# Fitting a nanobody to a biotin carrier protein

How does a binder grip a surface where acidic side chains, hydrophobic patches and exposed backbone lie side by side? Covering a leucine is favorable, but covering a charged or polar group costs it its water, which the binder must replace. That was the problem posed by the biotin carboxyl carrier protein of acetyl-CoA carboxylase from Bacillota.

The target sequence was: MLNTAEIIEIIKAVDQSSIQHFELEQASIRLTINKQAATVRQLPEATEAKPESLPARADDLPKREQTVQPAPEQEALQEIVAPMLGTFYAAAEPGGEPLVKVGQTVTAGTVVCVLEAMKLFNEIAAGVDGEIVDVLVSNEEFVEYGQPLFLVKRKP

The starting nanobody was: EVQLVESGGGVVQPGGSLRLSCAASGFTFPIPYEYWYRQAAGIERELIASISDAGFTRYVKSVKGRFTISRDNSENTMYLQMNSLRAEDTGLYYCAKVAASDDYGGGGQRELTLYWGQGTLVTVSS

Predicted structure:
Amino acid sequence: MLNTAEIIEIIKAVDQSSIQHFELEQASIRLTINKQAATVRQLPEATEAKPESLPARADDLPKREQTVQPAPEQEALQEIVAPMLGTFYAAAEPGGEPLVKVGQTVTAGTVVCVLEAMKLFNEIAAGVDGEIVDVLVSNEEFVEYGQPLFLVKRKP
Amino acid sequence: EVQLVESGGGVVQPGGSLRLSCAASGFTFPIPYEYWYRQAAGIERELIASISDAGFTRYVKSVKGRFTISRDNSENTMYLQMNSLRAEDTGLYYCAKVAASDDYGGGGQRELTLYWGQGTLVTVSS
Repeated sequence: MLNTAEIIEIIKAVDQSSIQHFELEQASIRLTINKQAATVRQLPEATEAKPESLPARADDLPKREQTVQPAPEQEALQEIVAPMLGTFYAAAEPGGEPLVKVGQTVTAGTVVCVLEAMKLFNEIAAGVDGEIVDVLVSNEEFVEYGQPLFLVKRKP
Repeated sequence: EVQLVESGGGVVQPGGSLRLSCAASGFTFPIPYEYWYRQAAGIERELIASISDAGFTRYVKSVKGRFTISRDNSENTMYLQMNSLRAEDTGLYYCAKVAASDDYGGGGQRELTLYWGQGTLVTVSS
């Protein structure tokens, strides 16, 4: 049974030899190594009269006819946008802990950030139930009205 | 039709490096947000890095300073350079990209769709 250490040893051995192309296939493992030849086709006829019996490799190389790829997975998202211009803060106060992070579940009333304009601090609620997928702005970044701040995966 | 194809995964020793690629087709440009996620066995996918159409990048704490997301718009390809790899970085790495429908105004921007690639396996093992 090949493990990671044995595979690395095979790679080193192939790297140190004059083999240009190496394939190994076992029940659960397929390994293919290609080397750039230092010279053209200098395969020194590797084996000095040793017939190598190539075992029953996969007929087409394990590239198999390309298992039909399943349809791309997709998810519906919703943006939380800035209801006003101002400076974005991820925490309720400077230096505090972020109000939300990626992966966190929020509800419509969850405060997700604070926007400061003219020394007034406005808490911004998520406005939607779901899970935070991304935070689109950096702490202390200026944002404009309507600018996306967060991406949320809505709950069904 | 939208298609995302990851590549570049493999087996590497701790402390090693890998560079992942995500080739995309079928998207309307510009692509607003592009992501790398990873999924360890028995754990849900987690976001690890993002890049916007303006080039702003973000990383989770566990990878910040070790991973770098980038993209090549001329090749429509996103990359993740992974350095100083650790055993806990083992998992399936997915690229994901947001497709926006046409501009629709009113009621906010609600019809975004996140598309996923099939993933590329990264194994960090001694």

Every structure and outcome here reflects a model's prediction of the interface, with nothing measured in a lab. Numbering runs sequentially along each chain, without an antibody scheme. Each mutant was made from, and compared with, the best nanobody so far, called the template.

## The Asp134 patch and the paired backbones

The first mutant changed tyrosine 35 to leucine and threonine 113 to serine, and came out behind in the prediction. In the template, Tyr35 of the CDR1 loop hydrogen-bonded to and rested against the target's Asp134, while Thr113 of CDR3 lay against its Gln74. Leucine cannot make that bond, but the mutant had no reliable pose in which to check the explanation.

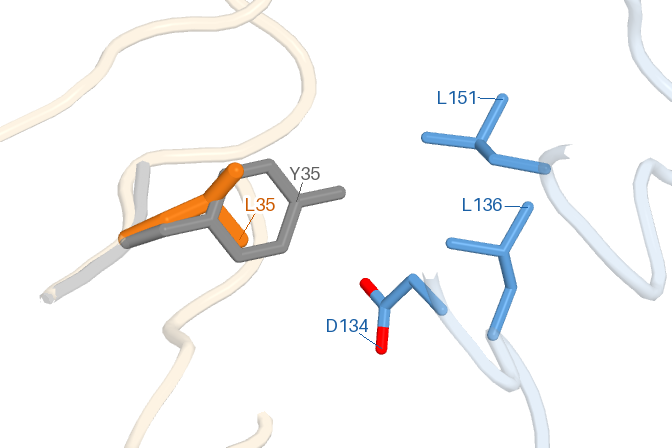
Tyrosine 35 (gray) to leucine (orange), overlaid on the template's pose, with target Asp134, Leu136 and Leu151 in blue. Dashes in these pictures mark polar contacts in a single prediction; the discussion ignores those that don't recur across predictions.

Arginine 58 to leucine, with leucine 112 to methionine, also fell behind. From CDR2, Arg58 had hydrogen-bonded to the target backbone at Val135 and Leu136, which a hydrocarbon side chain cannot do. Leu112, in CDR3, had covered the target's Leu77 and Glu79. The new contacts were uncertain.

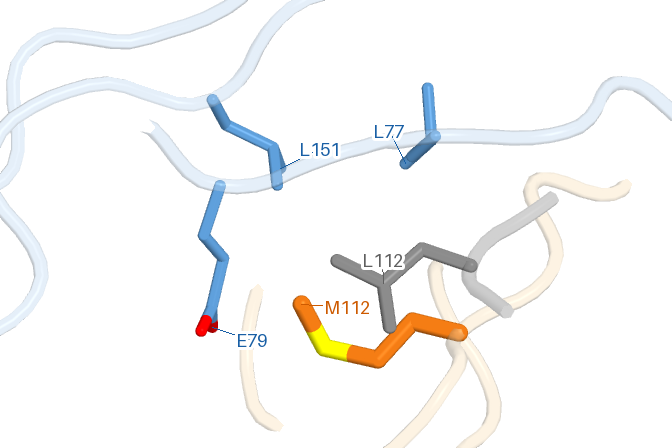
Leucine 112 to methionine, beside target Leu77, Glu79 and Leu151.

Next came tyrosine 35 to histidine and arginine 58 to tyrosine, and the prediction put them behind. Both replacements can donate hydrogen bonds, yet no convincing pose emerged. Reach or charge may have mattered around the target's Asp134 and Val135.

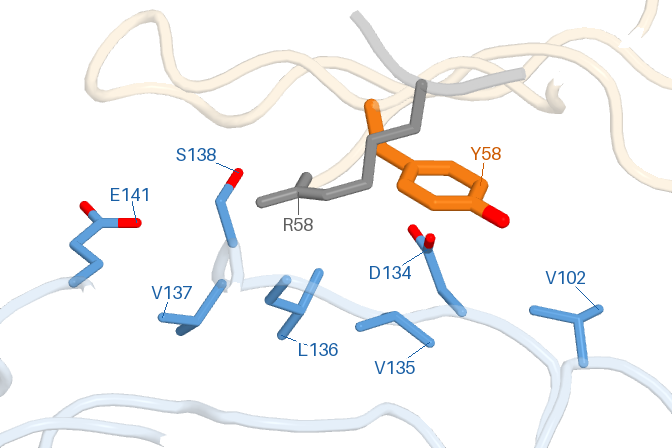
Arginine 58 to tyrosine, near target Asp134 through Ser138.

Changing tyrosine 33 to phenylalanine and glutamine 109 to asparagine left the mutant behind. Tyr33, in CDR1, had rested on the target's Leu136 and Leu151, while Gln109, in CDR3, only grazed its Glu79. Those contacts did not explain why such mild changes left the pose unsettled.

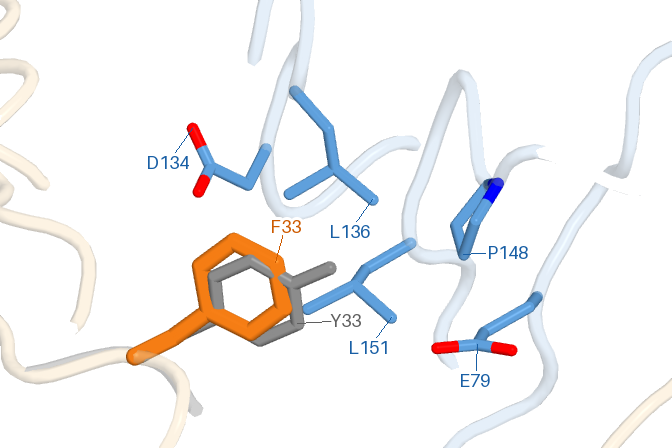
Tyrosine 33 to phenylalanine, overlaid near target Glu79, Leu136 and Leu151.

Arginine 58 to histidine plus leucine 112 to arginine came out behind as well. The model offered no dependable placement. Histidine may have fallen short of the target backbone, and the new arginine would have brought charge to the target's hydrophobic Leu77.

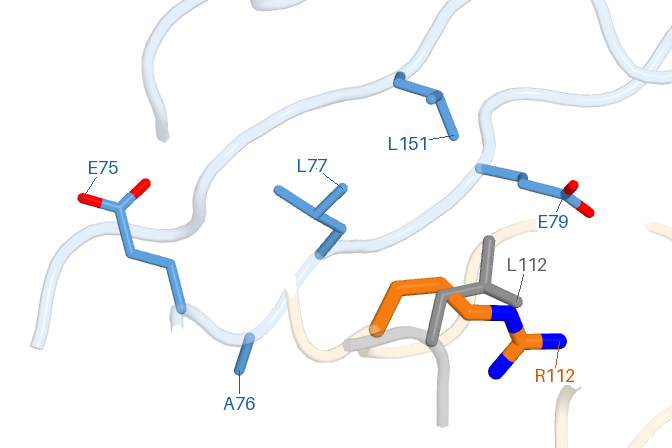
Leucine 112 to arginine, overlaid near target Leu77 and Glu79.

With tyrosine 35 to tryptophan and serine 50 to asparagine, the nanobody trailed the template. Ser50, in CDR2, had brushed the same target aspartate that Tyr35 bonded to. Enlarging both could have crowded it, though the pose was too uncertain to tell.

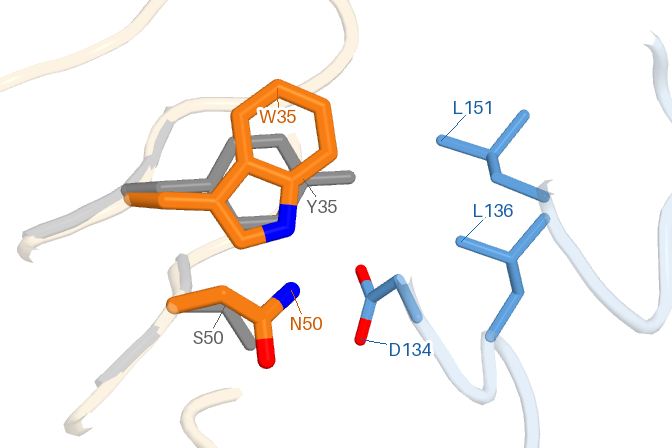
Tyrosine 35 to tryptophan and serine 50 to asparagine, overlaid near target Asp134.

Tyrosine 35 to arginine, paired with leucine 114 to asparagine, landed behind in the prediction. Arginine might have complemented the target's Asp134, but no trustworthy pose showed that. Meanwhile, CDR3 had given up a hydrophobic side chain that lay against the target's Leu77.

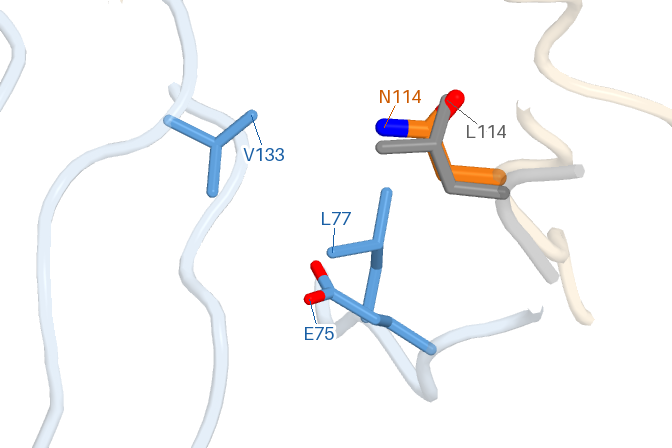
Leucine 114 to asparagine, overlaid near target Glu75, Leu77 and Val133.

Serine 50 to methionine and threonine 113 to arginine together came out behind. Long side chains replaced small ones beside the target's Asp134 and Gln74. Perhaps space was limited, but the complex was left unresolved.

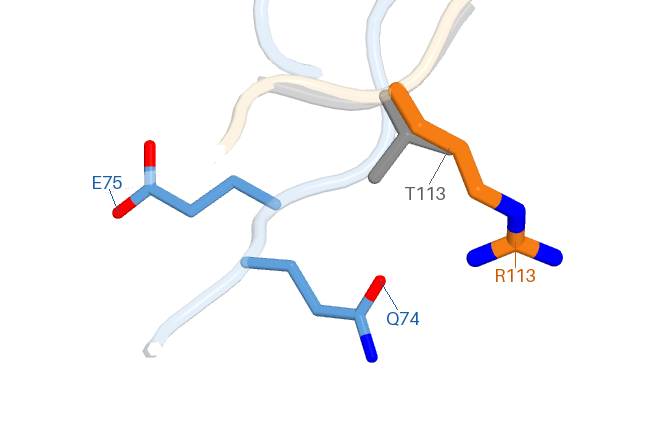
Threonine 113 to arginine, overlaid near target Gln74 and Glu75.

Leucine 112 to phenylalanine, with leucine 114 to glutamate, finished behind too. These leucines had paired their backbones with the target's Leu77 and Glu75, respectively, and both side chains touched that Leu77. A new acid near the target's glutamates may help explain why no clear pose formed.

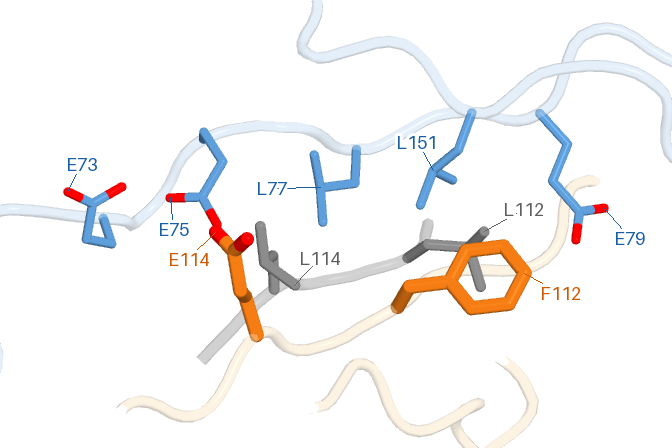
Leucine 112 to phenylalanine and leucine 114 to glutamate, beside target Glu75, Leu77 and Glu79.

For arginine 58 to valine and leucine 114 to threonine, the prediction kept the template ahead. Valine lacks arginine's hydrogen-bond donors, and threonine offered the target's Leu77 less hydrophobic surface. Either could have contributed to the doubtful placement.

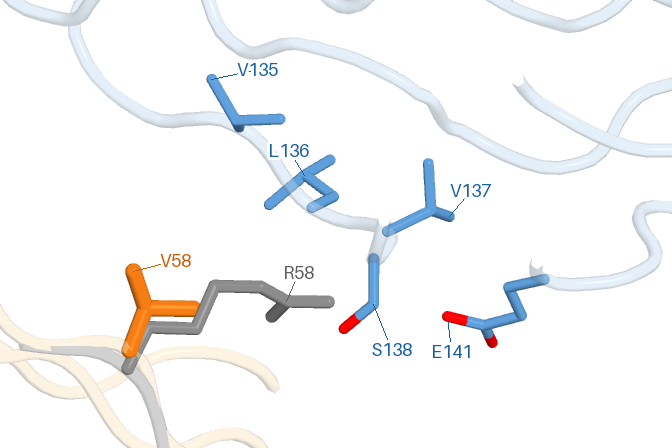
Arginine 58 to valine, overlaid near target Val135, Leu136 and Val137.

Another mutant combined arginine 110 to tyrosine with leucine 112 to isoleucine, and came out behind. Arg110, in CDR3, had no steady partner, and isoleucine only moves the branch in a side chain facing the target's Leu77. The old contacts gave no clear reason for the loss of a reliable pose.

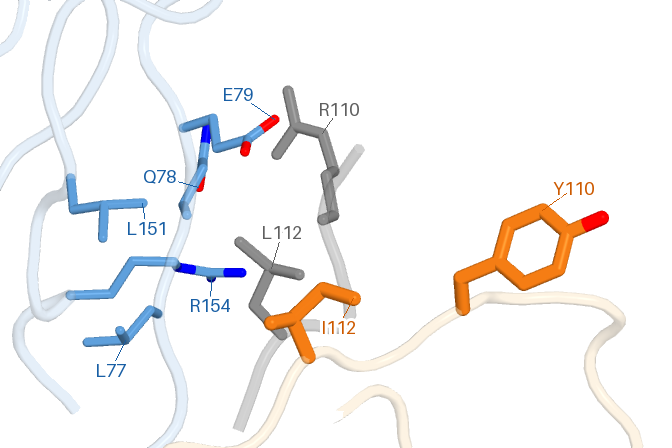
Leucine 112 to isoleucine and arginine 110 to tyrosine, overlaid near target Leu77, Gln78 and Glu79.

Tyrosine 35 to phenylalanine and threonine 113 to glycine dropped behind in the prediction. The first removed the hydroxyl suited to the target's Asp134, and the second removed the side chain against its Gln74. Glycine may also have loosened the paired backbone, though the new arrangement was unclear.

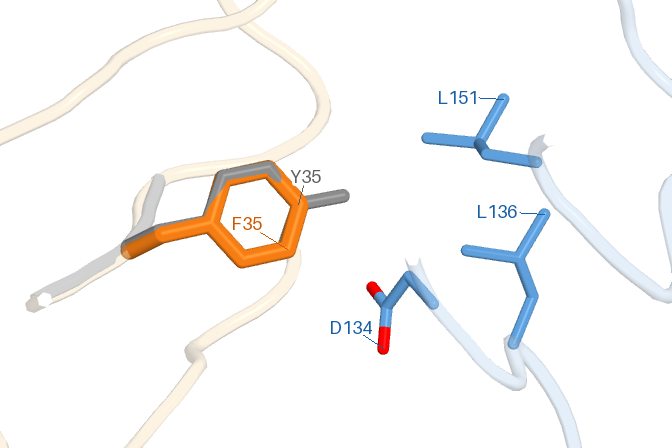
Tyrosine 35 to phenylalanine, overlaid near target Asp134, Leu136 and Leu151.

Serine 50 to threonine with leucine 114 to phenylalanine likewise came out behind, so the starting design remained the template. Added bulk near the target's Asp134 or Leu77 may have fitted poorly, but there was no firm pose to inspect.

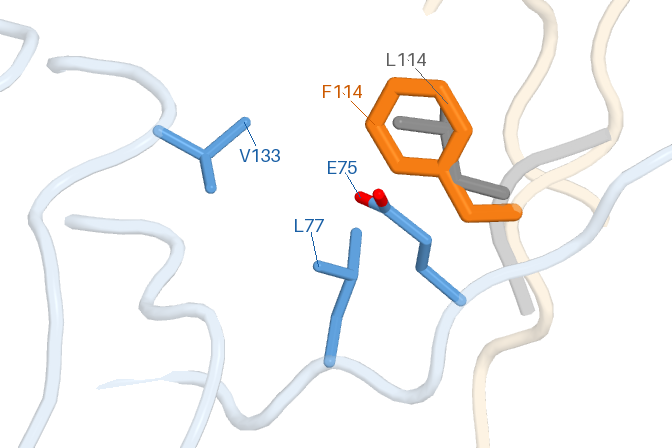
Leucine 114 to phenylalanine, overlaid near target Glu75, Leu77 and Val133.

## CDR3 along the target's Gln74 to Glu79

Glutamine 109 to glycine, with tyrosine 115 to phenylalanine, came out far ahead in the prediction and became the template. Phe115 still leaned on the target's Gln74, without tyrosine's hydrogen bond. Gly109 only skimmed the target's Gln78, Glu79 and Val81.

The gains appeared nearby. The binder's Gly106 made a backbone hydrogen bond to target Gln78, and its Arg110 lay against target Glu79, pairing backbone to backbone. Framework Leu47 lost contact with target Val102. Glycine's flexibility plausibly let the loop extend its pairing, although neither change was tested alone.

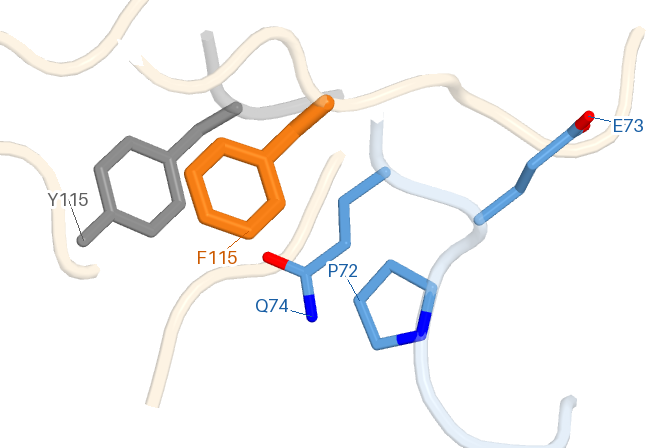
Tyrosine 115 to phenylalanine, beside target Pro72, Glu73 and Gln74.

Glycine 105 to tyrosine and phenylalanine 115 to tryptophan fell behind this new template. Where glycine had grazed the target's Gln78, Tyr105 pressed against it and target Arg154, and Trp115 kept the contact with target Gln74. The binder's Val98, Arg110 and Leu114 also gained contacts. However, its Gly106 lost the bond to target Gln78, its Glu111 lost a salt bridge to target Arg154, and its Trp116 came away from target Glu75. The additions apparently did not repay those losses.

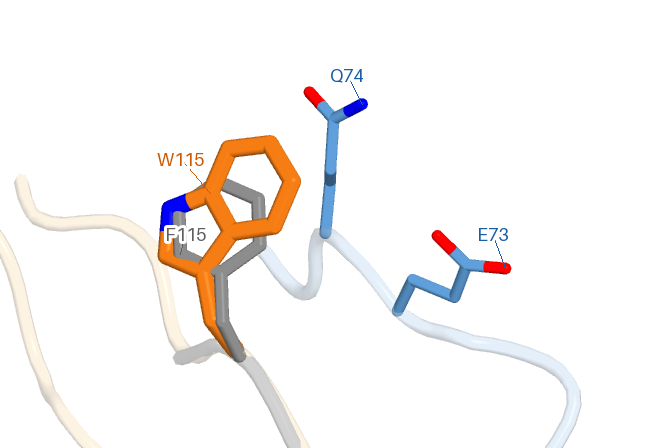
Phenylalanine 115 to tryptophan beside target Glu73 and Gln74, with the template overlaid on the mutant's pose.

Valine 98 to alanine plus glycine 106 to isoleucine came out ahead, and both were carried forward. Ala98, like valine, hardly reached the target's Leu77, and Ile106 kept the backbone bond to its Gln78. The pose shifted, bringing the binder's Leu114 against target Glu75 while its Leu112 stopped packing against target Leu77. That exchange did not obviously explain the gain.

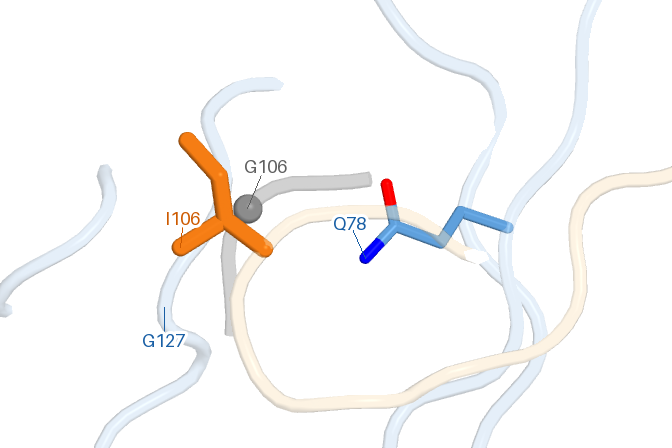
Glycine 106 to isoleucine beside target Gln78 and Gly127, with the template overlaid on the mutant's pose.

## The acids around the target's Leu136

Phenylalanine 56 to arginine and arginine 58 to lysine moved ahead in the prediction, giving the next template. Phe56, in CDR2, had lacked a steady partner, whereas Arg56 formed a salt bridge with the target's Glu141 as the pose shifted. Arg58 had by then acquired a salt bridge to target Asp134. Lysine kept it and the hydrogen bond to target Val135, while losing the packing on target Leu136. The added charge pair was a plausible source of the gain, though the changes were not separated.

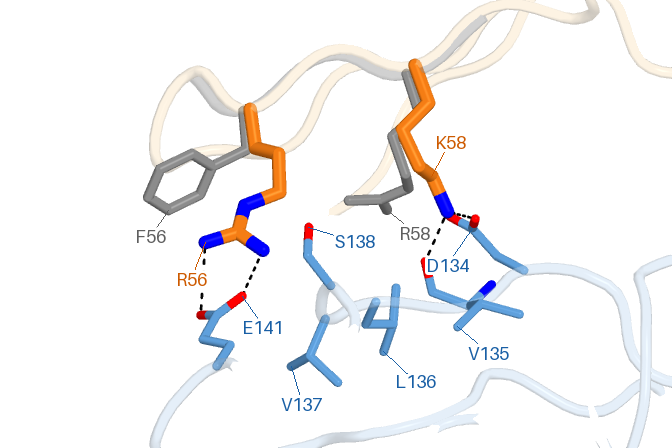
Arginine 58 to lysine and phenylalanine 56 to arginine, beside target Asp134, Val135 and Glu141.

Tyrosine 33 to valine, with glycine 105 to aspartate, came out far behind. In this template, Tyr33 hydrogen-bonded to the target's Glu79 and lay across that residue, Leu136 and Leu151. Valine lacks both the reach and the hydroxyl, while aspartate brought negative charge toward an acidic site, near target Gln78. Either might explain why no credible pose remained.

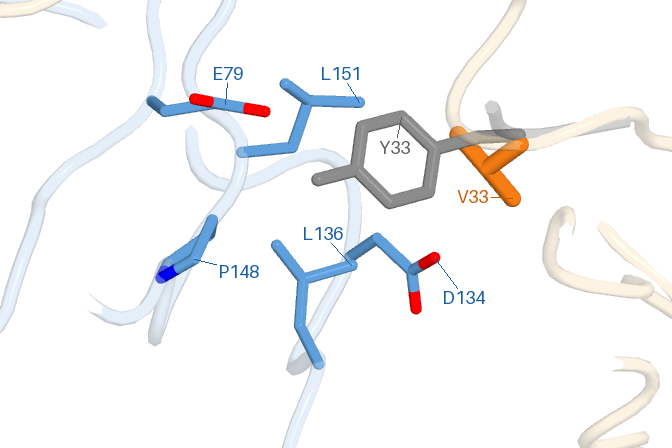
Tyrosine 33 to valine, overlaid near target Glu79, Leu136 and Leu151.

## The whole interface

The best design carried Arg56, Lys58, Ala98, Ile106, Gly109 and Phe115. It came out far ahead of the start in the prediction, with moderate confidence in its interface.

Its sequence was: EVQLVESGGGVVQPGGSLRLSCAASGFTFPIPYEYWYRQAAGIERELIASISDAGRTKYVKSVKGRFTISRDNSENTMYLQMNSLRAEDTGLYYCAKAAASDDYGIGGGRELTLFWGQGTLVTVSS

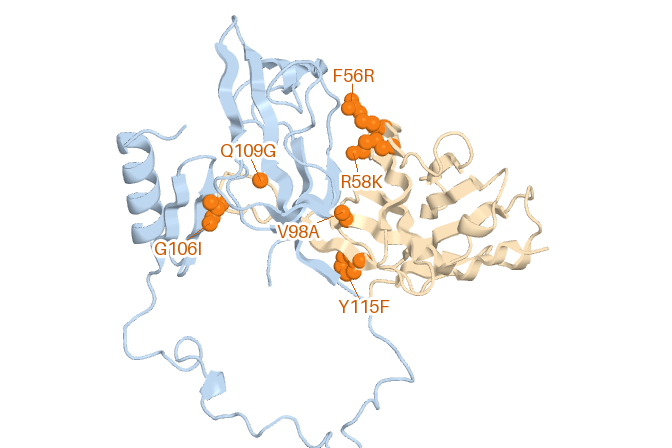
The final complex, with the target pale blue, the binder pale orange and the changed side chains as orange spheres.

What did this target want? The predictions favored an extended binder segment pairing backbone to backbone, with Arg110, Leu112, Leu114 and Trp116 opposite the target's Glu79, Leu77, Glu75 and Glu73. They favored leucines at 112 and 114, glycine at 109 together with phenylalanine at 115, and tyrosines at 33 and 35, whose rings covered target leucines while their hydroxyls suited nearby acids. Complementary charges surrounded this core: the binder's Arg45, Arg56 and Lys58 met the target's Glu73, Glu141 and Asp134, and its Glu111 met target Arg154.

The predictions disfavored mutants that replaced those tyrosines or leucines, removed the positive charge at 58, or traded polar bonds for aromatic bulk at 105 and 115. Because every change came with a partner, each of these preferences remains an inference.